# Recognition of a DUF3892 domain by a minibinder

The target is a DUF3892 domain-containing protein from Cytophagales.

Target sequence: MARRQVKCTTKDSMKEVTHVGGQDNYGIRFYESEPDAIHHIENGIHTYFTYADGHQAEVNVVIINGRKHLRTSSDGTTRNNLSKLPDC

Starting binder sequence: MEEYIRLILTLVKNGVISPKSGRRVLEILVRKMEEAERQGPGPGPYSPYDILFSKALTQVLEEENQ

Backbone model:
């Protein structure tokens, strides 16, 4: 089970995150679709976090209007700090 | 390839994955190396070999969760 730092995201034209990328605690780089990351979180395969300005935030699966999305623990229901990460 | 073999051995030595799982990751890498070379460069700075390795390790971790 790896702990993955999400360092960048790919967004679509609607500014929705489509992919996450980064590096895990073993130094292994990853790049995967949002649905795959959701699957890995829900099945306990990996954990994901962001790190900015000295603050670490867990990435969780949330349901918004009946659809699964990735959100950080600092986002509440309305913010999307993942979409603000640099493009991969 | 040698870099990824060293990583696998380190993960096994540290108990992150079992020796059986380490052999499985290596098997996946060997089988898919030709496909990774065909894909060419992916988006961003990540090599296709890094991505193949992370996917192989993820697959093996899923198998261990069963």
């Amino acid at each position: 089970m790896a702990r993955r730092q999400v360092k960048c995201t790919t967004k679509d034209s609607m500014k929705e995150v489509t992919h996450v990328g980064g590096q895990d605690n073993y130094g292994i780089r990853f790049y995967e679709s949002e649905p795959d990351a959701i699957h890995h979180i829900e099945n306990g395969i990996h954990t994901y976090f962001t790190y900015a300005d000295g603050h670490q935030a867990e990435v969780n699966v949330v349901i918004i209007n009946g659809r699964k999305h990735l959100r950080t623990s600092s986002d509440g229901t309305t913010r999307n700090n993942l979409s603000k990460l640099p493009d991969c | 390839m040698e870099e990824y073999i060293r990583l696998i051995l380190t993960l096994v030595k540290n108990g992150v994955i079992s020796p059986k799982s380490g052999r499985r990751v290596l098997e996946i890498l060997v089988r898919k190396m030709e496909e990774a070379e065909r894909q060419g460069p992916g988006p961003g700075p990540y090599s296709p070999y890094d991505i193949l390795f992370s996917k192989a390790l993820t697959q093996v971790l899923e198998e261990e969760n069963q």

Nothing here is measured in a laboratory: every structure and outcome is a computed prediction.

## Contacts along the target's strands

The first candidate carries the binder mutations Leu7Tyr, Asp50Ser and Leu61Phe, and it ranks far lower than the starting design, which remains the running best. No reliable pose emerges. Asp50 originally forms a salt bridge with target Arg29, which neutral serine cannot reproduce. The two leucines only graze the target, and aromatic rings may fit poorly in their places.

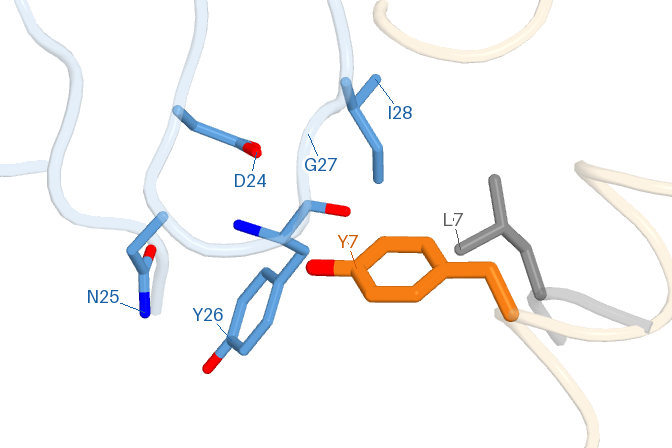
Leu7Tyr, overlaid on the earlier pose near target Tyr26 and Ile28, with the old side chain gray, the new one orange and target residues blue. Only one of the repeated predictions is pictured each time, with dashes for its possible hydrogen bonds; a bond that most other predictions lack is treated as absent in the text.

Leu7Met with Leu61Trp is predicted to be damaging. In the running best, Leu7 lies lightly against target Tyr26 and Ile28, and Leu61 against target Met1, Ile45 and His46. Both replacements are hydrophobic, yet the pose becomes uncertain, suggesting that shape matters as well.

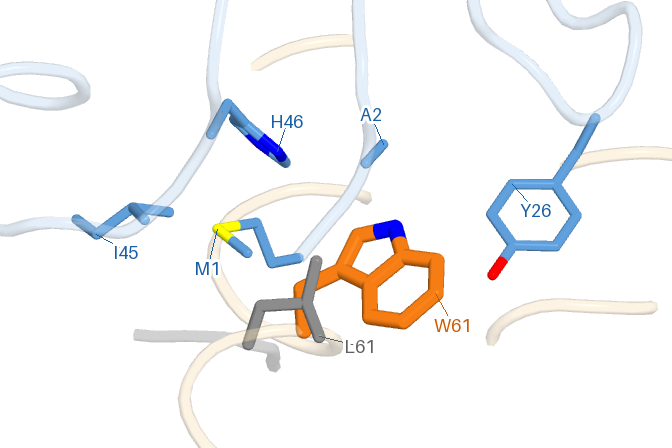
Leu61Trp near target Met1, Ile45 and His46.

Combining Leu7Arg, Lys13Glu, Val16Ile and Ile51Asn gives a poorer predicted binder, again without a dependable pose. Before mutation, Val16 rests on target Tyr26 and Ile51 on target Phe30 and Tyr31, while Lys13 has no lasting contact. Polar asparagine may cover those rings less well than isoleucine, though its effect is not isolated.

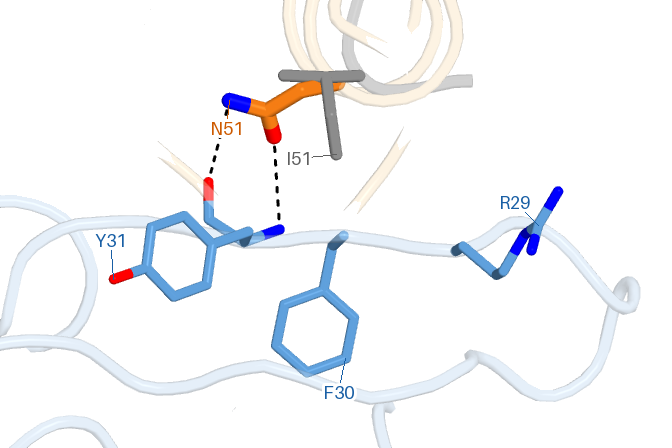
Ile51Asn near target Arg29, Phe30 and Tyr31.

Tyr46Arg and Ile51Leu are predicted to destabilize the complex severely. In the running best, binder loop residue Tyr46 lies against target Gly21, Arg29, Phe30 and Tyr31 and hydrogen-bonds to the backbone of target Gly22. The candidate cannot be placed reliably, but arginine lacks the broad ring and would bring positive charge close to target Arg29.

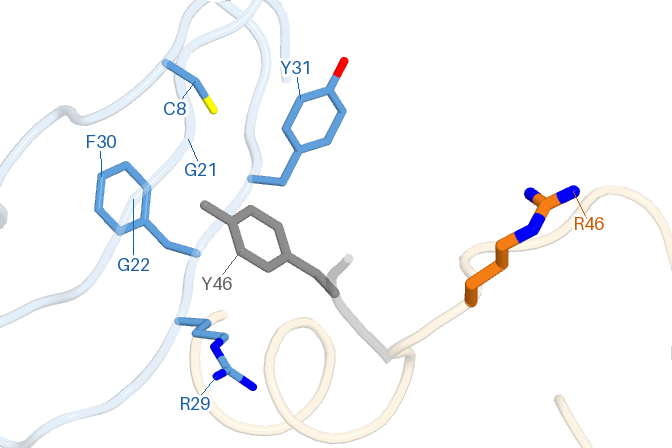
Tyr46Arg, overlaid on the earlier pose near target Gly22, Arg29 and Tyr31.

## Helix 3 and its neighbors

With Phe53Leu, Leu57Phe and Glu62Tyr, the next candidate ranks higher and becomes the running best. Leu57 only brushes target Ile28, whereas Phe57 spreads across target Ala2, Tyr26 and Ile28, a plausible source of the gain. Leu53 maintains the contact with target Ile28. Tyr62 gives up a hydrogen bond to target His39 but leans against that residue and target Ile45.

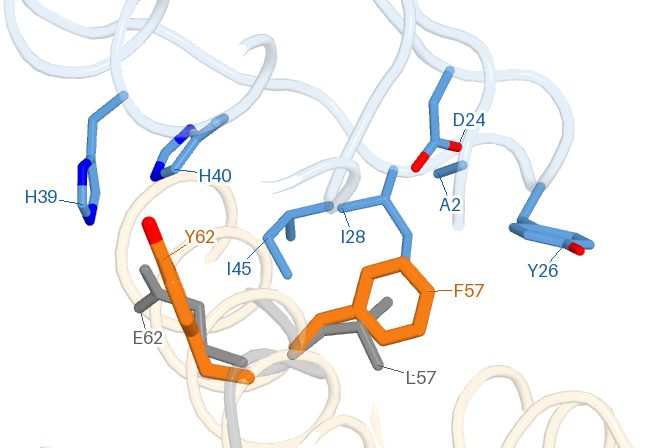
Glu62Tyr and Leu57Phe with target Ala2, Tyr26, Ile28, His39 and Ile45.

Leu9Ile, Leu53Phe, Thr58Ser and Tyr62Glu together are predicted to be advantageous, and all are carried forward. Two restore starting residues, leaving Phe57 in place. Glu62 recovers its hydrogen bond to target His39, and Phe53 still meets target Ile28. Ser58, like threonine, offers a hydroxyl that hydrogen-bonds to target Arg4 and His46. Ile9 has no stable target contact, but binder Glu3 gains a salt bridge with target Arg29.

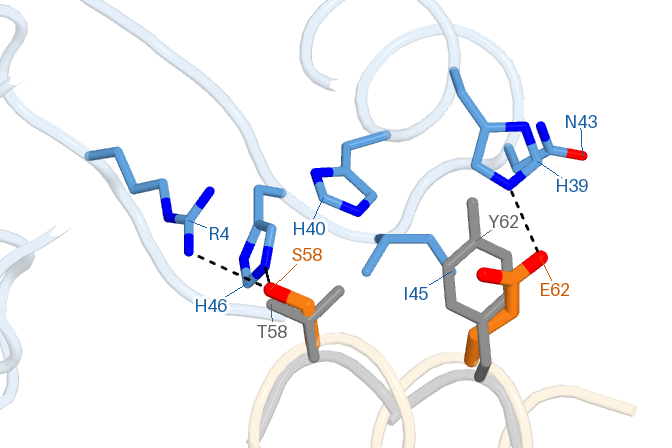
Thr58Ser and Tyr62Glu with target Arg4, His39, His40 and His46.

The candidate bearing Leu7Arg, Phe57Leu and Ser58Thr ranks lower. Arg7 loses leucine's contact with target Ile28, and Leu57 just skims that residue, where phenylalanine also reaches target Ala2, Tyr26 and His46. Binder Glu3 and Asp50 both lose their salt bridges to target Arg29. Since Thr58 keeps the hydrogen bonds, these other losses seem the likelier cause.

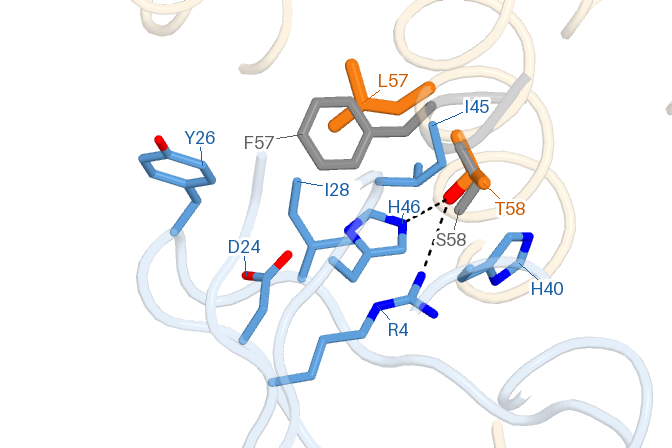
Ser58Thr and Phe57Leu with target Arg4, Tyr26, Ile28 and His46.

Leu7Phe plus Asp50His makes a much poorer predicted binder, with no trustworthy pose. Histidine cannot supply the negative charge with which Asp50 pairs with target Arg29. Phenylalanine also changes the shape presented to target Ile28, so either mutation could be responsible.

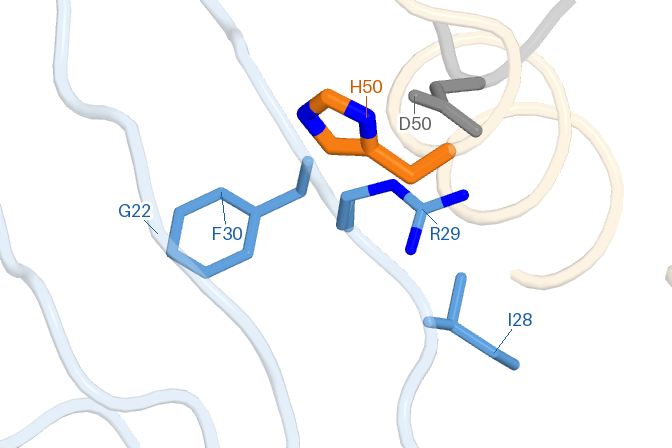
Asp50His, overlaid on the earlier pose near target Arg29 and Phe30.

## The binder loop and the interface rim

Asn14Lys, Arg31Glu and Pro43Lys are predicted to stabilize the complex, and this candidate takes over as the running best. Binder positions 14 and 31 make no persistent target contact before or after, and Lys43 rests on target Tyr31 as proline does. The contacts do not explain the gain.

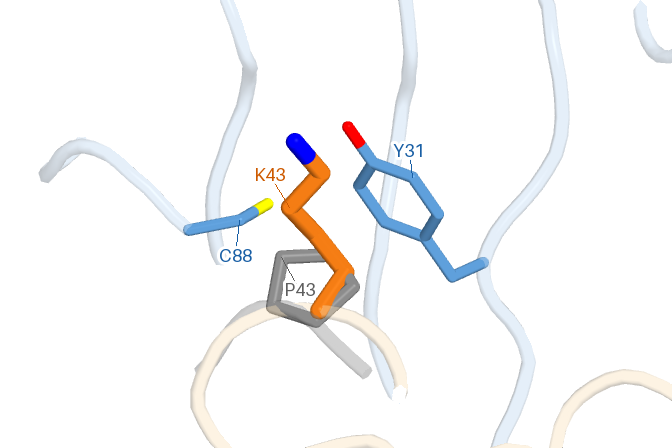
Pro43Lys near target Tyr31 and Cys88.

Adding Met33Leu and Gly44Leu yields a better predicted binder, and both are kept. Binder position 33 stays out of contact. Gly44 hardly reaches target Cys88, whereas Leu44 lays a hydrophobic side chain on target Tyr31. Binder Pro45 now meets target Tyr31 and Cys88, and binder Tyr46 gains target Phe30. This better-seated loop may outweigh the loss of the binder's Lys43 contact, its Glu3 salt bridge and its Leu11 contact with target Ile28.

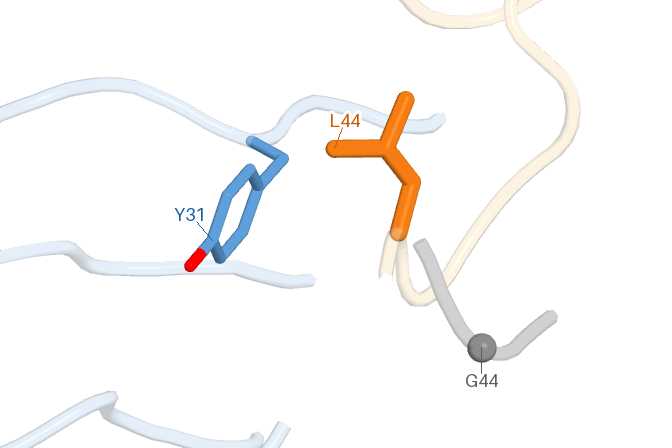
Gly44Leu beside target Tyr31, with the old binder overlaid on the new pose.

Leu7Val with Leu61Phe is predicted to be highly damaging. The leucines of the running best touch target Ile28 and Ile45, respectively, and the candidate has no well-defined pose. Valine is shorter and less suited to a helix, while phenylalanine is bulkier, so either could disturb the fit.

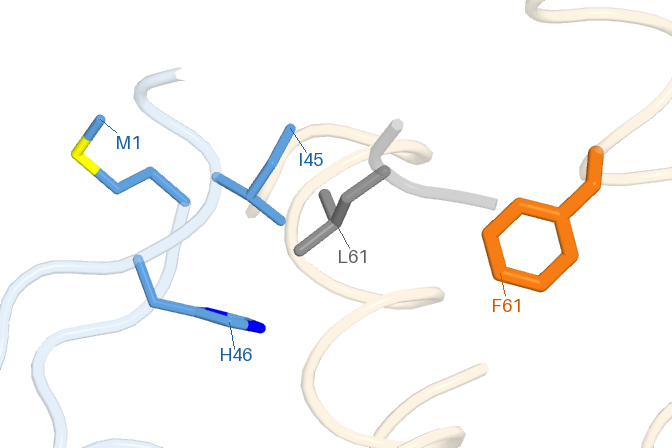
Leu61Phe, overlaid on the earlier pose near target Met1, Ile45 and His46.

A candidate with Tyr46His, Ser54Gly and Leu61Asn ranks far lower, and its placement is uncertain. Histidine may be too short to reproduce tyrosine's hydrogen bond to target Gly22. Glycine removes the side chain at binder position 54, where serine touches target Phe30 and hydrogen-bonds to the backbone of target Arg29. Asparagine makes the partner of target Ile45 polar.

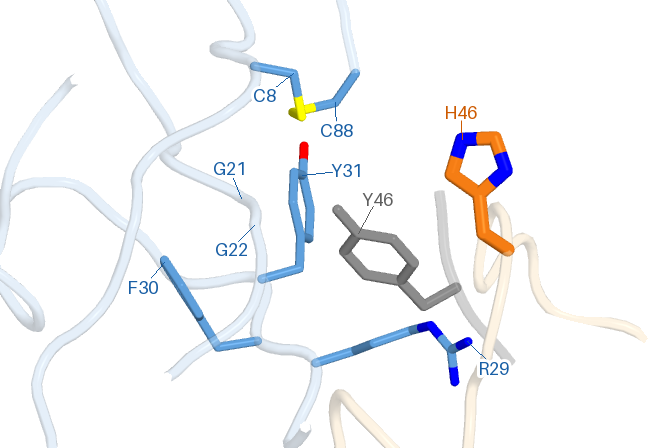
Tyr46His, overlaid on the earlier pose near target Gly21, Gly22 and Tyr31.

Val12Ile, Leu29Phe, Gly42Gln and Asn65Ala are predicted to be advantageous and pass into the running best. The first three positions lack steady target contacts in either form, and Ala65, like asparagine, only grazes target Ile45. Binder Lys14 gains target Tyr26, while binder Phe57 loses it and binder Leu44 leaves target Tyr31. These exchanges give no clear explanation, so the benefit may come through the binder's own fold.

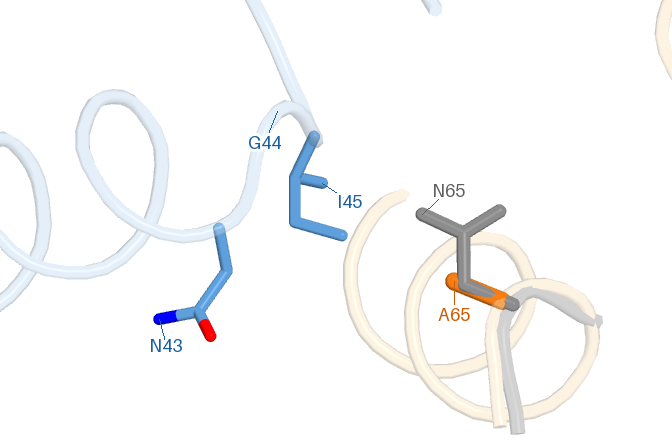
Asn65Ala near target Asn43, Gly44 and Ile45.

## The aromatic and polar contacts of the binding face

Together, Val16Thr, Pro45Ser, Ile51Leu and Ser58Tyr are predicted to destabilize the complex greatly. The pose shifts. Thr16 still touches target Tyr26, but Ser45 and Leu51 both lose target Tyr31. Tyr58 meets target Ala2 and His46 and hydrogen-bonds to target Asp24, giving up serine's bonds to target Arg4 and His46. New contacts, including a salt bridge from binder Glu3 to target Arg29, apparently do not compensate.

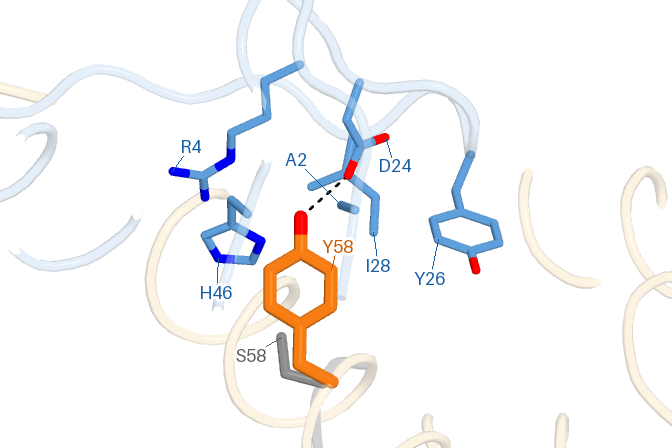
Ser58Tyr near target Arg4, Asp24 and His46, with the old binder overlaid on the new pose.

Lys14Met, Tyr46Gly and Leu61Phe produce a far poorer predicted binder. Met14 preserves the contact with target Tyr26, and Phe61 moves from target Ile45 to Met1 and His46, while binder Phe57 loses target His46. Gly46 retains none of tyrosine's packing or its backbone hydrogen bond, which is the most conspicuous loss and a likely contributor.

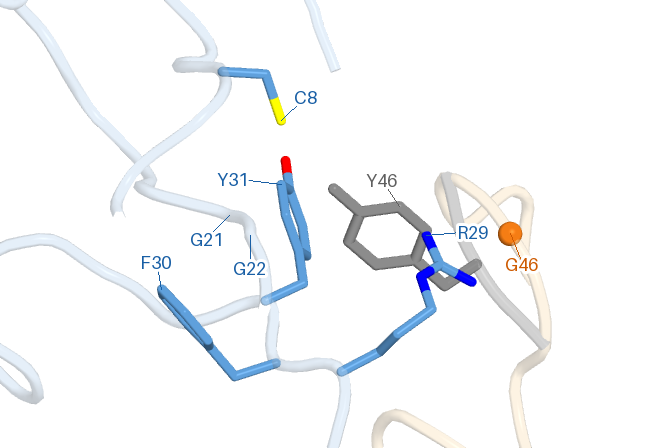
Tyr46Gly near target Gly21, Gly22, Arg29 and Phe30.

The set Val16Ala, Ile51Val, Phe53Asn and Phe57Gln ranks much lower and yields no convincing pose. The first two mutations shorten the side chains that cover target Tyr26 and Tyr31. The other two replace the rings against target Ile28 with polar amides. All four reduce nonpolar surface, which probably accounts for the decline.

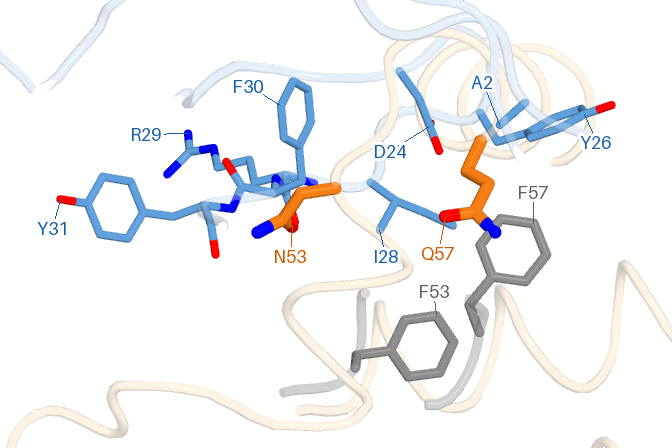
Phe57Gln and Phe53Asn, overlaid on the earlier pose near target Ala2, Tyr26 and Ile28.

Leu11His with Leu61Val is predicted to be tolerated, ranking about level with the running best, which stays unchanged. His11 keeps the contact with target Tyr26, adds Ile28 and hydrogen-bonds to target Asp24. Val61 holds on to target Ile45 and also touches His46. Binder Tyr46 trades packing against target Gly22 for Cys8. The added contacts bring no net advantage.

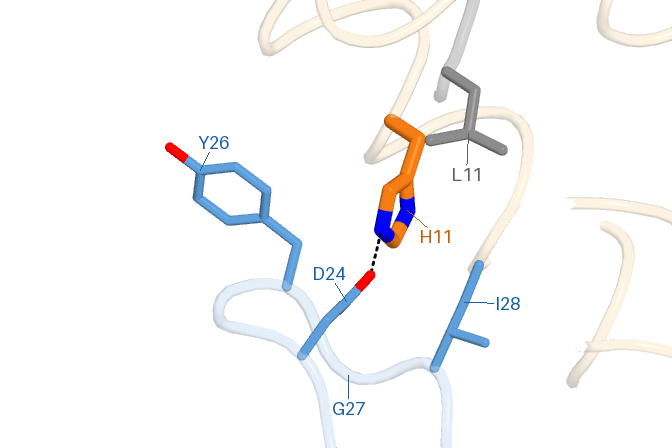
Leu11His near target Asp24, Tyr26 and Ile28.

Phe53Arg and Glu62Gln are predicted to be severely damaging, and no reliable pose is found. Arginine puts a charge where phenylalanine covers nonpolar target Ile28. Glutamine removes the charge from the side chain that hydrogen-bonds to target His39. Because an earlier candidate improves while carrying neutral Tyr62, Arg53 is the stronger suspect.

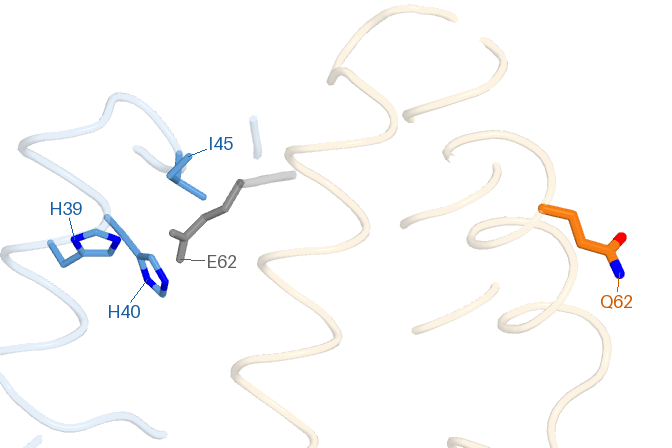
Glu62Gln, overlaid on the earlier pose near target His39, His40 and Ile45.

With Tyr46Asp, Asp50Leu, Ile51Phe and Ala65Pro, the candidate ranks far lower. The pose moves, and Asp46 and Pro65 make no lasting target contact. Leu50 lies against target Arg29, Phe30 and Tyr31 but cannot form the salt bridge, while Phe51 extends to target His19 and Glu32. Binder Lys55 gains a salt bridge with target Asp36, but binder Leu11 and Lys14 leave target Tyr26. The new arrangement seems a poor substitute for the old.

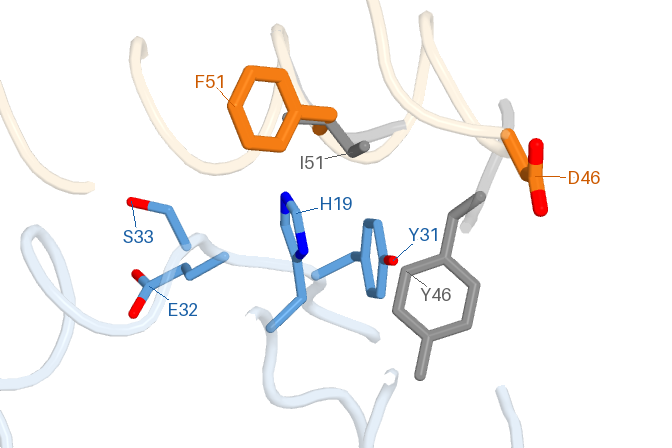
Tyr46Asp and Ile51Phe near target His19, Tyr31 and Glu32, with the old binder overlaid on the new pose.

## What the target asks of a binder

The overall best is the candidate that introduces Val12Ile, Leu29Phe, Gly42Gln and Asn65Ala. It ranks far higher than the starting design, and its interface is predicted with confidence.

Final binder sequence: MEEYIRLIITLIKKGVISPKSGRRVLEIFVEKLEEAERQGPQKLPYSPYDILFSKAFSQVLEEEAQ

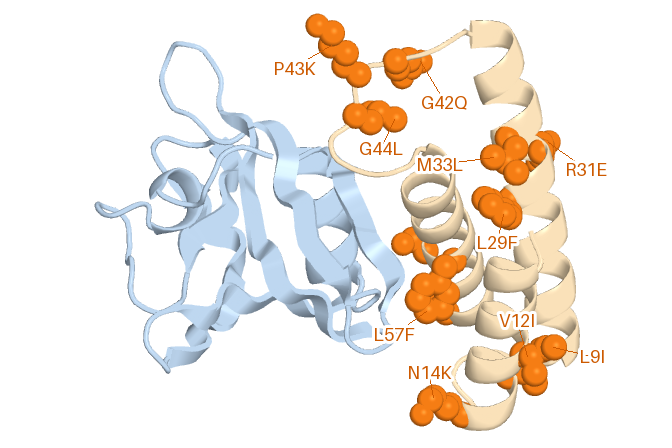
The whole final complex, with the target pale blue, the binder pale orange and side chains that differ from the start as orange spheres.

Every candidate changes several positions, so individual preferences are inferences. The predictions favor tyrosine at binder position 46, covering target Gly21, Gly22, Arg29 and Phe30 and hydrogen-bonding to the Gly22 backbone. They also favor aspartate at 50, paired with target Arg29. Every candidate that replaces either ranks far lower.

Around target Ile28, they favor Leu7, a hydrophobic residue at 53 and phenylalanine at 57. Binder Leu11, Lys14 and Val16 cover target Tyr26, with histidine tolerated at 11. Binder Pro45 and Ile51 cover target Tyr31, and binder Ser54 meets target Phe30. A small hydroxyl side chain at 58 suits target Arg4 and His46, leucine or valine at 61 suits target Ile45, and Glu62 supplies a hydrogen bond to target His39.

The predictions argue against polar or charged replacements at binder positions 7, 51, 53 and 57, large rings at 58 or 61, and extra packing gained at the expense of the Tyr46 hydrogen bond or the Asp50 salt bridge.